# An antibody Fv against a Cry22Aa Ig-like domain-containing protein

The starting design is an antibody Fv that sits across several strands and neighbouring loops of its target, a pesticidal crystal protein Cry22Aa Ig-like domain-containing protein from unclassified Bacteroidota. All structures and effects described here come from computational prediction of the interface, not from measurement.

Target sequence: MKHCFNSFLGCLIVCLMISCNKTEDPSDTIQPFITMKGDNPVWIRVGEAYTEPGAHAWDVNELGDTISISNMLTIDNNVNTDIIGGYRVIYNVKDASGNEAKPVVRNVYVNIF

Starting design: VH: EVKLEESGGGLVQPGGSMKLSCAASGFSNTKGVMDWVRQSPEKGLEWVAEIRQKTSDDAIHYAESVKGRFTVSRDDSKSSVYLQMNSLRAEDTGIYYCSGILFGYWGQGTLVTVSA VL: QVVLTQSPGIMSASPGEKVTITCSASSSVDEIYWFQQKPGTSPKLWIYSEFPFFSGVPARFRGSGSGTSYSLTISRMEAEDAATYYCQQREYDSSTFGGGTKLEIK

Co-folded model of the target and the binder:
């Protein structure tokens, strides 16, 4: 019941079940969550290309179903591979009910390694 | 080469204020993340604050232990980052480092002593 | 916030010994960074995730682990490896360090 909604990690593990047609508030009080694709951190040699690996965004309804909301994902990517620096790529999502995920960050190093 | 230099440390009484400076060269402050980290024998390394480049709404973050008392700022024309520390406490005593390029480079540190 | 607990607090190793330093997180983290600090100097980013951060970090250093359990391994101790090592985790709005492990040469 209430336990499966206490943790995003817990709900993710349990929510491989695709069932339950309980009519509850969508996303209820559960925040959506984001899973990054690819490595974190990432290092890029100055002058090499950075291809943003992306992320998946997920919502969990009252029935325990995990639903993709990746189309609502926003990515703030200011990586400049011509300039030595440390960059944070920031991933955000807000579900249809207005609940915001905890932002997720990829650390990108651009250096002469 | 990347270089960072902290300054402004010294002795201050509890409840006092102090402003630290970090001069950076060899990389773009306006494009990079800068952090303040402090170190004491009692607590080891402790992250204090982060200031990001101007392209993010969440540009500044603080450790809970300093929130409301410390303010980070930067002046891109001087390639500098600052830490304004108010309402200082004995537990704020330590060596304060600025760090750039996601903790990849650190200054030499400046000592802050909060003592009656 | 995530608490990192390093073990041991202090240890000694002879040249050529394998050294393992552990870092336990109070909740799961995606990656751990390692710093080396020698007396009178600033910390240096040593290992990011599993690998040396820069070419000056000897290949004998490796990071490993996942979830809540991470370690730094030196495959063969050298005298210059005597230092204090800190682990770090990073979140979008905060960061925490472990308490440190002082590694001494026998």
């Amino acid at each position: 019941m209430k336990h499966c909604f206490n943790s995003f990690l817990g709900c993710l593990i349990v929510c491989l079940m695709i069932s339950c047609n309980k009519t509850e508030d969508p996303s209820d009080t559960i925040q959506p969550f984001i899973t990054m694709k690819g490595d974190n951190p990432v290092w890029i040699r100055v002058g090499e290309a950075y291809t943003e690996p992306g992320a998946h965004a997920w919502d969990v309804n009252e029935l325990g179903d995990t639903i993709s909301i990746s189309n609502m994902l926003t990515i703030d990517n200011n990586v400049n591979t011509d300039i030595i620096g440390g960059y944070r790529v920031i991933y955000n999502v807000k579900d249809a009910s207005g609940n915001e995920a905890k932002p997720v960050v990829r650390n990108v190093y651009v250096n002469i390694f | 080469e990347v270089k960072l230099e902290e300054s402004g440390g010294g002795l201050v009484q509890p409840g006092g204020s102090m402003k630290l400076s970090c001069a950076a060269s060899g990389f773009s402050n306006t494009k990079g993340v800068m952090d303040w980290v402090r170190q004491s024998p009692e607590k080891g390394l402790e992250w204090v604050a982060e200031i990001r480049q101007k392209t993010s709404d969440d540009a500044i973050h603080y450790a809970e232990s300093v929130k409301g008392r410390f303010t980070v700022s930067r002046d891109d024309s001087k390639s500098s980052v600052y830490l304004q520390m108010n309402s200082l406490r004995a537990e704020d005593t330590g060596i304060y480092y600025c760090s750039g390029i996601l903790f990849g480079y650190w200054g030499q540190g400046t000592l802050v002593t909060v003592s009656a | 916030q995530v608490v990192l607990t390093q073990s041991p607090g202090i240890m000694s190793a002879s040249p050529g010994e394998k050294v393992t330093i552990t870092c336990s997180a109070s909740s799961s983290v995606d990656e751990i960074y390692w710093f080396q600090q020698k007396p009178g100097t600033s910390p240096k980013l040593w290992i990011y995730s599993e690998f040396p951060f820069f070419s000056g970090v000897p290949a004998r250093f490796r990071g490993s682990g996942s979830g809540t359990s991470y370690s730094l391994t030196i495959s063969r101790m050298e005298a210059e490896d005597a230092a204090t090592y800190y682990c770090q985790q990073r979140e979008y709005d905060s960061s925490t360090f472990g308490g440190g492990t002082k590694l001494e040469i026998k």

Numbering runs sequentially along each chain, without an antibody numbering scheme. At the centre, VH L102 rests against target G86, R88, N107 and Y109, while VH E50 forms a salt bridge with target R88. VL aromatic residues cover target P41, W43, P103, V105 and Y109. Each step mutates the template, meaning the best design so far.

## The centre and the surroundings of target R88

If VH Q53E/I101Q/L102S and VL Y33Q are introduced, binding is predicted to weaken greatly, and no reliable pose emerges. In the template, VH L102 fills the centre and hydrogen-bonds through its backbone to target Y109. VH I101 covers target G85, VL Y33 covers target P41, and VH Q53 only grazes target N78. Replacing nonpolar surface with polar groups probably undermines the packing, though no single mutation can be blamed.

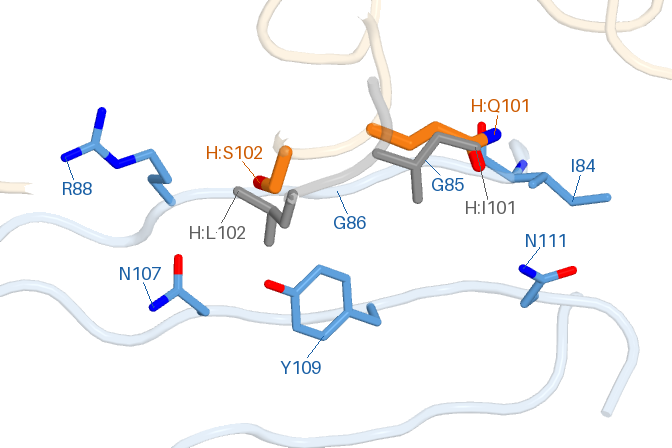
VH L102S and I101Q near target G85, G86, R88 and Y109, with old side chains gray, new ones orange and target residues blue. Here and below, any dashes link polar atoms that lie close in one sampled model; the text counts only contacts that most of the models share.

For VH E50K, the computed result is a large loss of binding relative to the template, again without a dependable pose. This CDR-H2 glutamate pairs with target R88. Lysine removes the salt bridge and would set one positive charge against another, a likely cause of the loss.

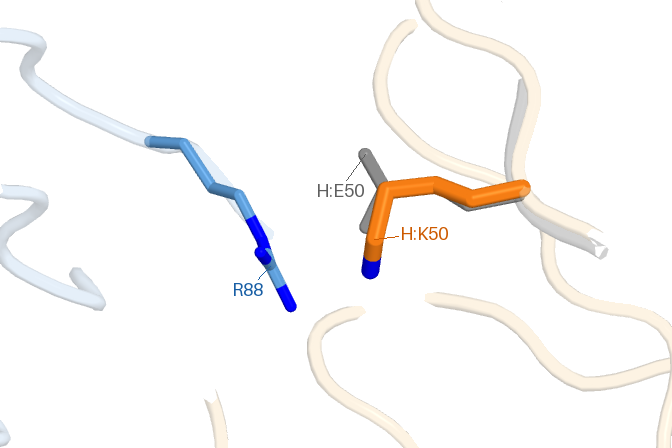
VH E50K beside target R88, with the variant laid onto the earlier design's pose.

As a result of VH E50G and VL Y92W, much predicted affinity is lost, and the placement becomes uncertain. Glycine cannot pair with target R88, while tryptophan enlarges the CDR-L3 ring lying on target P103 and V105. Either could contribute, but the loss fits a need for the acid at VH 50.

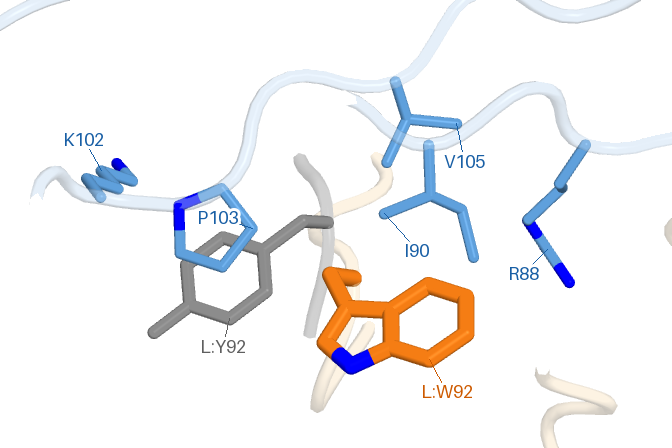
VL Y92W near target R88, I90, K102, P103 and V105.

The pair VH S56Y and VL Y92W seems unfavorable to binding in the model. VH Y56 reaches target N78, where serine had no steady contact, but VL W92 keeps only target P103 and gives up V105. Tryptophan may fit this patch less well. Because a pose survives here, VH E50G probably contributed to the previous, larger loss.

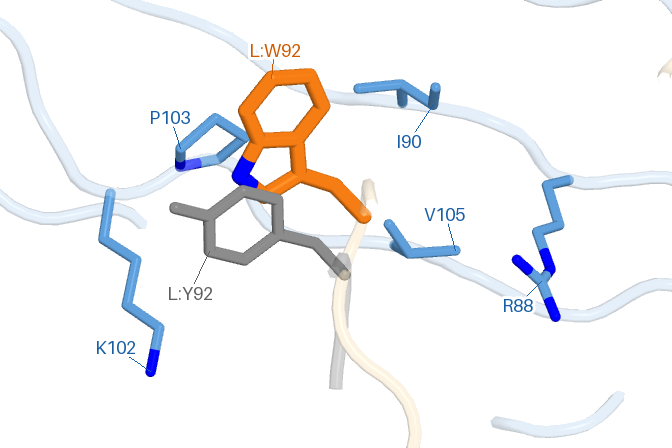
VL Y92W against target P103, with I90 and V105 nearby.

## The strands and their flanking loops

If VH K31Y/S56R/I101F and VL F54P are introduced, binding is expected to improve, and this variant becomes the template. In CDR-H3, VH F101 spreads beyond target G85 to G86, Y109, V110 and N111. Glycines leave backbone exposed, which plausibly suits a flat ring. VH Y31 meets target I83, whereas lysine only skimmed G86 and Y87. VL P54 settles against target W43, replacing a faint contact with F113, and VH R56 just reaches target D76 and N92. Broader nonpolar packing may explain the gain, but the credit cannot be divided.

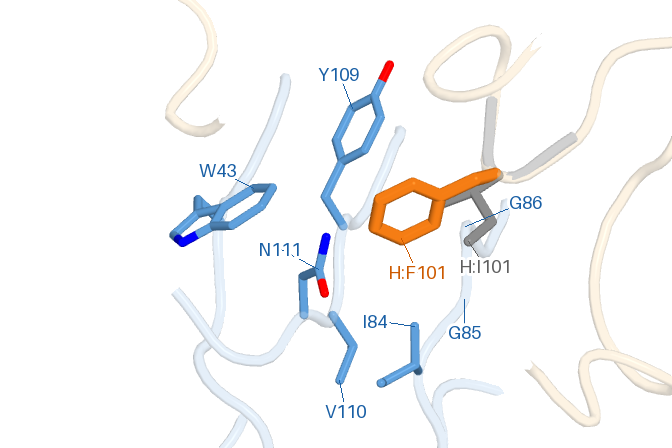
VH I101F near target G85, G86, Y109, V110 and N111.

With VL F53I/Y92V, predicted binding falls far below the template's, and no trustworthy pose is found. VL F53, in CDR-L2, lies against target W43 and Y109. VL Y92 now covers target I90, P103 and V105, with a backbone hydrogen bond to R88. Both replacements are hydrophobic but smaller, suggesting that reach and ring shape matter at one or both sites.

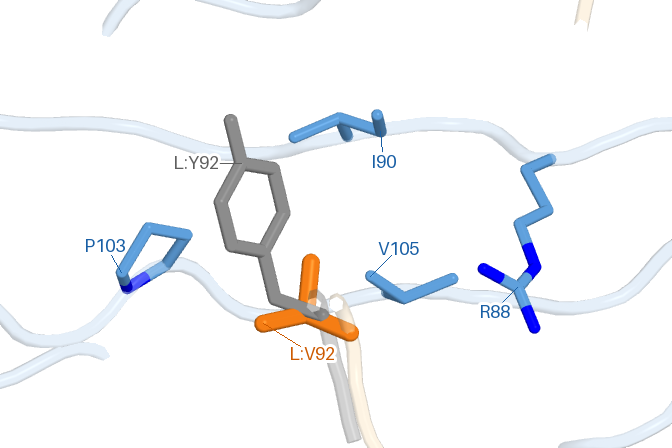
VL Y92V near target R88, I90, P103 and V105.

As a result of VL Y33W/Y92H, computed affinity drops sharply and the pose is unresolved. VL Y33, in CDR-L1, both covers target P41 and hydrogen-bonds to N107, a pairing that bulkier tryptophan may not reproduce. Histidine offers a smaller, more polar ring to target I90, P103 and V105. Keeping both positions aromatic appears insufficient.

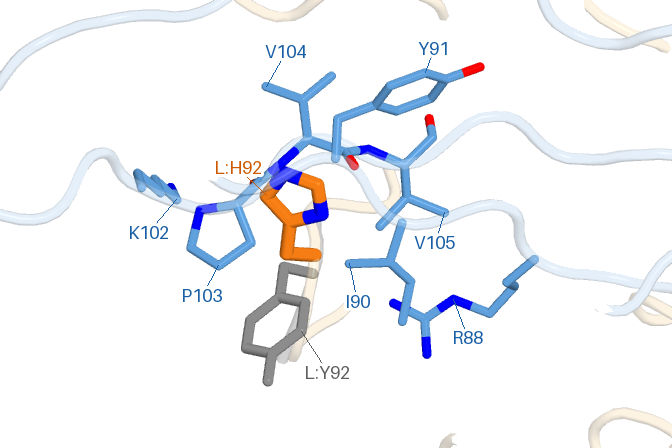
VL Y92H near target I90, P103 and V105, with the variant laid onto the earlier design's pose.

Placed in the template, VL Y33N/P54I appears strongly unfavorable to predicted binding, leaving no credible pose. Asparagine can hydrogen-bond, but probably cannot span target P41 and N107 as tyrosine does. Isoleucine also removes the rigid proline that rests on target W43, so the cause remains ambiguous.

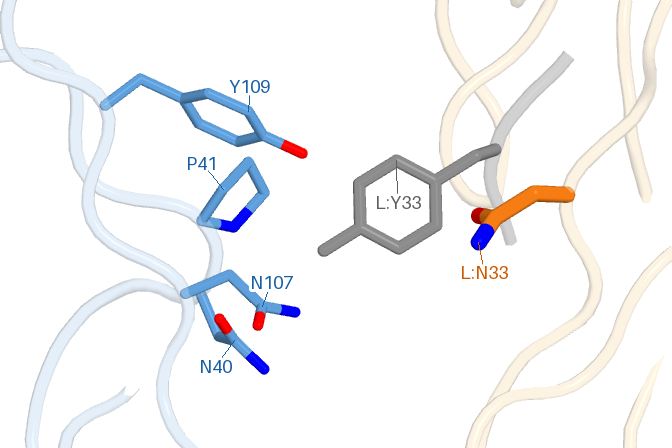
VL Y33N near target N40, P41, N107 and Y109.

If VL D93Y is introduced, binding is predicted to weaken greatly, with no settled pose. This CDR-L3 aspartate only brushes target R88, so its contacts do not explain so large an effect. Its charge near the arginine, or its influence on the loop's shape, may matter.

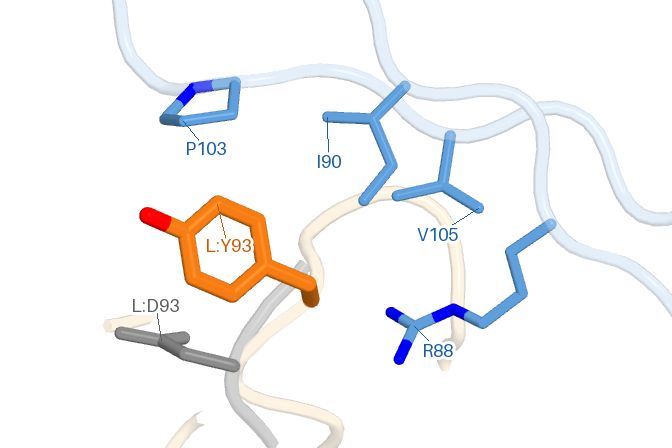
VL D93Y near target R88, I90, P103 and V105.

## The loops facing target Y87 and R88

For VH G32Q/V33I, the modelled result is a gain in binding, and both CDR-H1 mutations enter the template. VH I33 retains valine's contact with target R88 and extends to Y87, while position 32 trades a slight touch on target G86 for one on Y87. Elsewhere, VL P54 gains target F113, and VH F101 loses target G86, Y109 and N111. The longer isoleucine may fill space better, although the mutations are not separated and the contact changes are mixed.

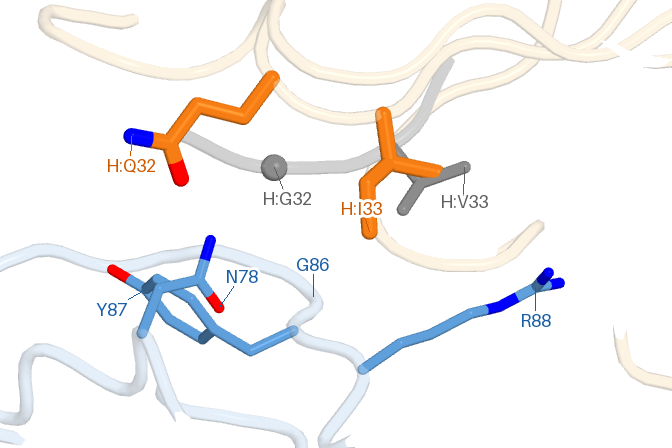
VH V33I and G32Q beside target G86, Y87 and R88.

As a result of VL R90Y, predicted affinity is lost. The CDR-L3 arginine hydrogen-bonds to target Y109, whereas tyrosine leans on target R88 and N107 instead. VH F27 and Y31 also gain contacts with target I84 and I83, respectively. The added packing apparently fails to compensate for the hydrogen bond.

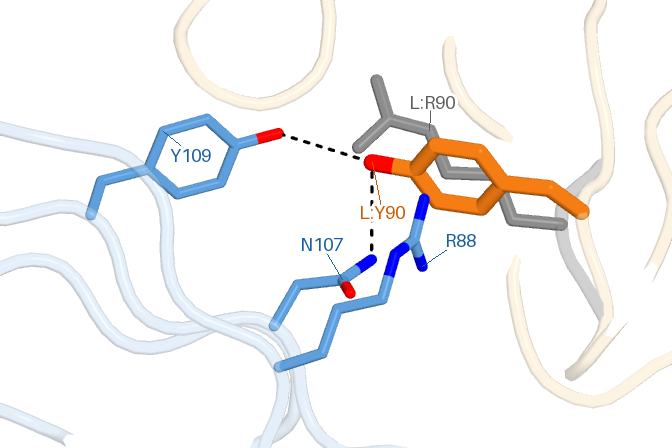
VL R90Y among target R88, N107 and Y109.

In the model, VH D57N seems inconsequential for binding, and the template is kept. Neither side chain makes steady contact from this CDR-H2 position, so the charge appears dispensable. A new hydrogen bond from VH R56 to the backbone of target R88 brings no clear benefit.

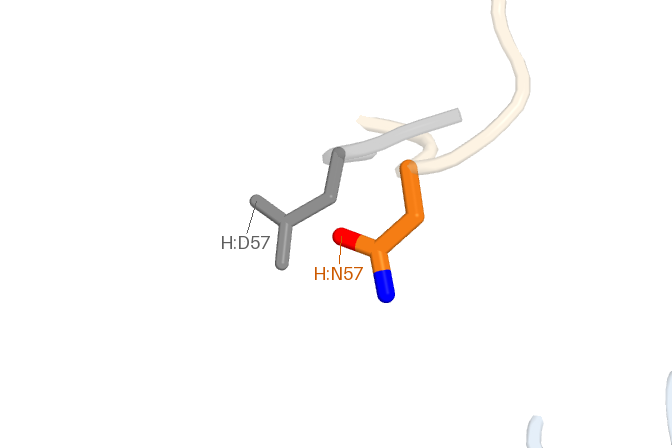
VH D57N, with no target residue close enough to be drawn.

## The outer contacts and the hydrogen-bond network

If VH R56D is introduced, binding is expected to stay about the same, so arginine is retained. In the template it forms a salt bridge with target D76 and lies against I90. Aspartate hydrogen-bonds to target N78 instead. This edge seems to offer alternative partners, allowing even a charge reversal.

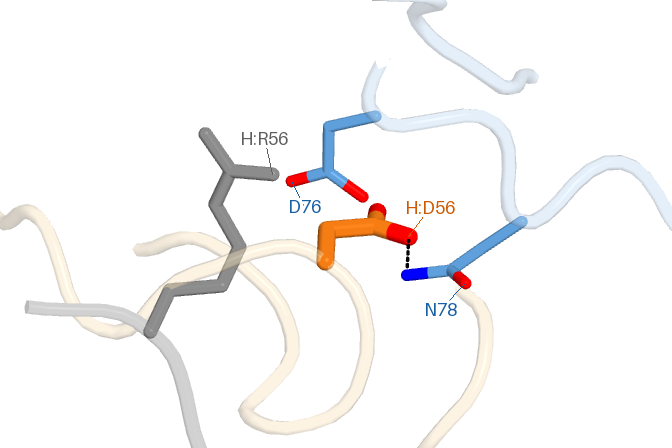
VH R56D near target D76 and N78, with the old binder laid onto the new pose.

For VL E91R, the computed result is a loss of binding relative to the template. The CDR-L3 glutamate forms a salt bridge with target K102, while arginine merely grazes target R88. Both partners are positive, which probably makes an acid the better match.

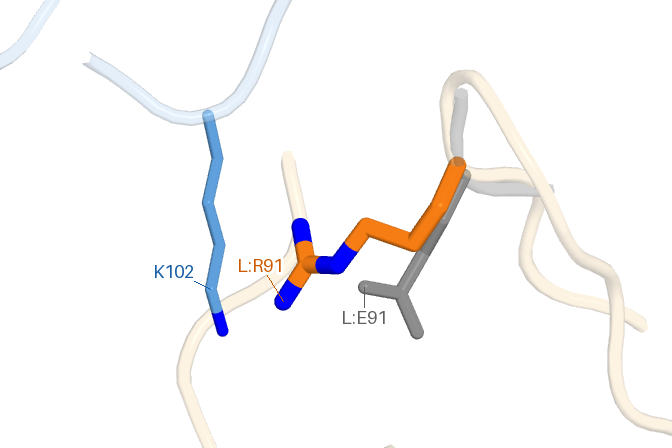
VL E91R beside target K102.

As a result of VH Y105F and VL E31M/R90K/Y92N, predicted affinity falls steeply and no reliable pose remains. The first two mutations remove groups that hydrogen-bond to target N111 and N40, respectively. Lysine may not reproduce the bond from VL R90 to target Y109, and asparagine removes the ring over target I90, P103 and V105. Their individual costs are unknown.

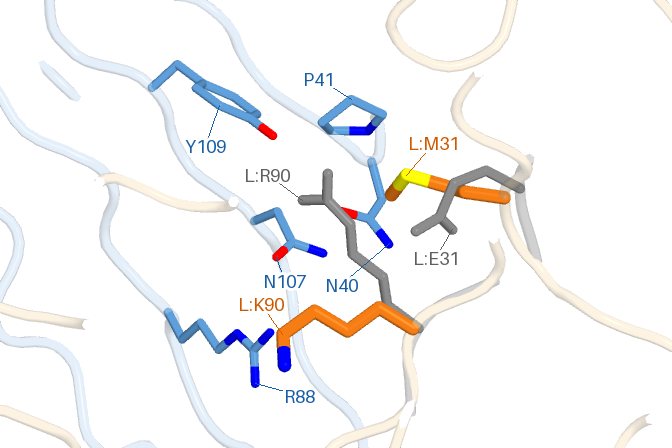
VL E31M and R90K near target N40, P41, N107 and Y109, with the variant laid onto the earlier design's pose.

Together, VH F101W and VL Y33F seem highly unfavorable to modelled binding. VH W101 adds target G86 to the existing contacts with I84 and G85. VL F33 still covers target P41, but lacks the hydroxyl that bonds to N107. Hydrogen bonds from VH Y105 to target N111 and from VL D30 to target N40 also disappear. The missing hydroxyl, the larger ring or both may disturb this network.

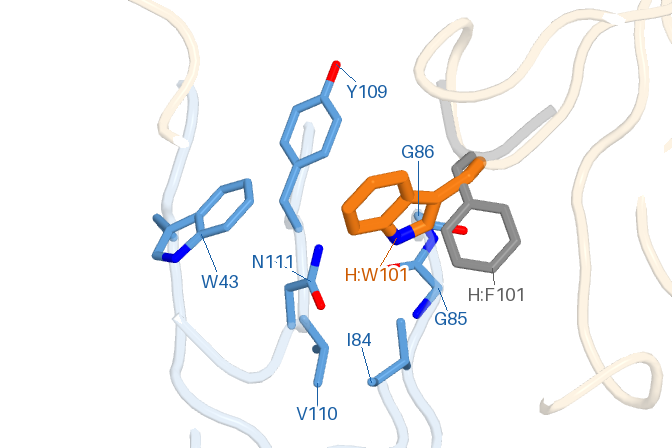
VH F101W near target I84, G85, G86 and N111.

If VH N29M is introduced, binding is predicted to improve, and the mutation is carried forward. Neither residue at this CDR-H1 position touches the target steadily, so direct contacts do not explain the gain. VH R52 is no longer close to the like-charged target R88, which hints at an indirect relief of repulsion.

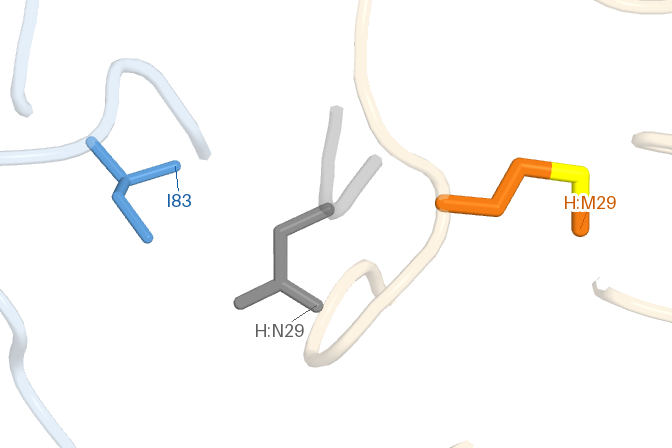
VH N29M near target I83.

## The complete interface

The best design carries VH N29M/K31Y/G32Q/V33I/S56R/I101F and VL F54P. It is predicted to bind far better than the starting design, and its interface is modelled with confidence.

Final design: VH: EVKLEESGGGLVQPGGSMKLSCAASGFSMTYQIMDWVRQSPEKGLEWVAEIRQKTRDDAIHYAESVKGRFTVSRDDSKSSVYLQMNSLRAEDTGIYYCSGFLFGYWGQGTLVTVSA VL: QVVLTQSPGIMSASPGEKVTITCSASSSVDEIYWFQQKPGTSPKLWIYSEFPFPSGVPARFRGSGSGTSYSLTISRMEAEDAATYYCQQREYDSSTFGGGTKLEIK

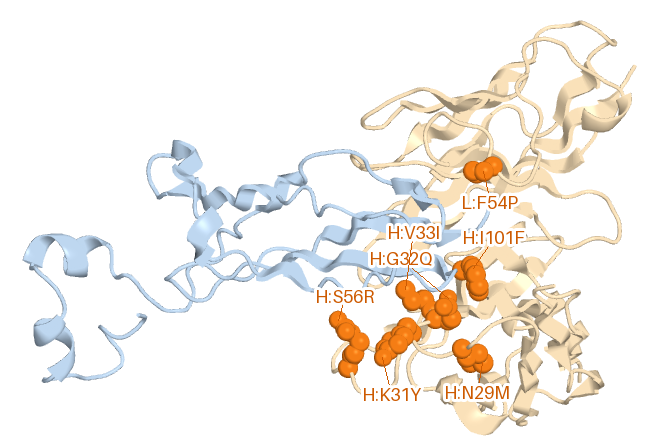
The final complex, with the target pale blue, the binder pale orange and side chains that differ from the start as orange spheres.

The predictions favor acids opposite the target's positive charges: VH E50 for R88 and VL E91 for K102, along with the nearby VL D93. They favor a nonpolar centre, with VH L102 against target G86 through R88, N107 and Y109, flanked by VH I33 and F101. Around it, the favored designs keep VL Y33 over target P41 and N107, VL Y92 over target I90, P103 and V105, and VL F53 and P54 against target Y109 and W43, respectively. These packing preferences rest on combined mutations and are less certain individually.

The predictions also favor preserving hydrogen bonds, notably VL R90 to target Y109 and, more tentatively, VH Y105 to target N111. VH 56 and 57 tolerate changes in charge. The changes to avoid are reversing the acids that face target R88 and K102, making the centre polar, resizing the VL tyrosines, and trading hydrogen bonds for bulk.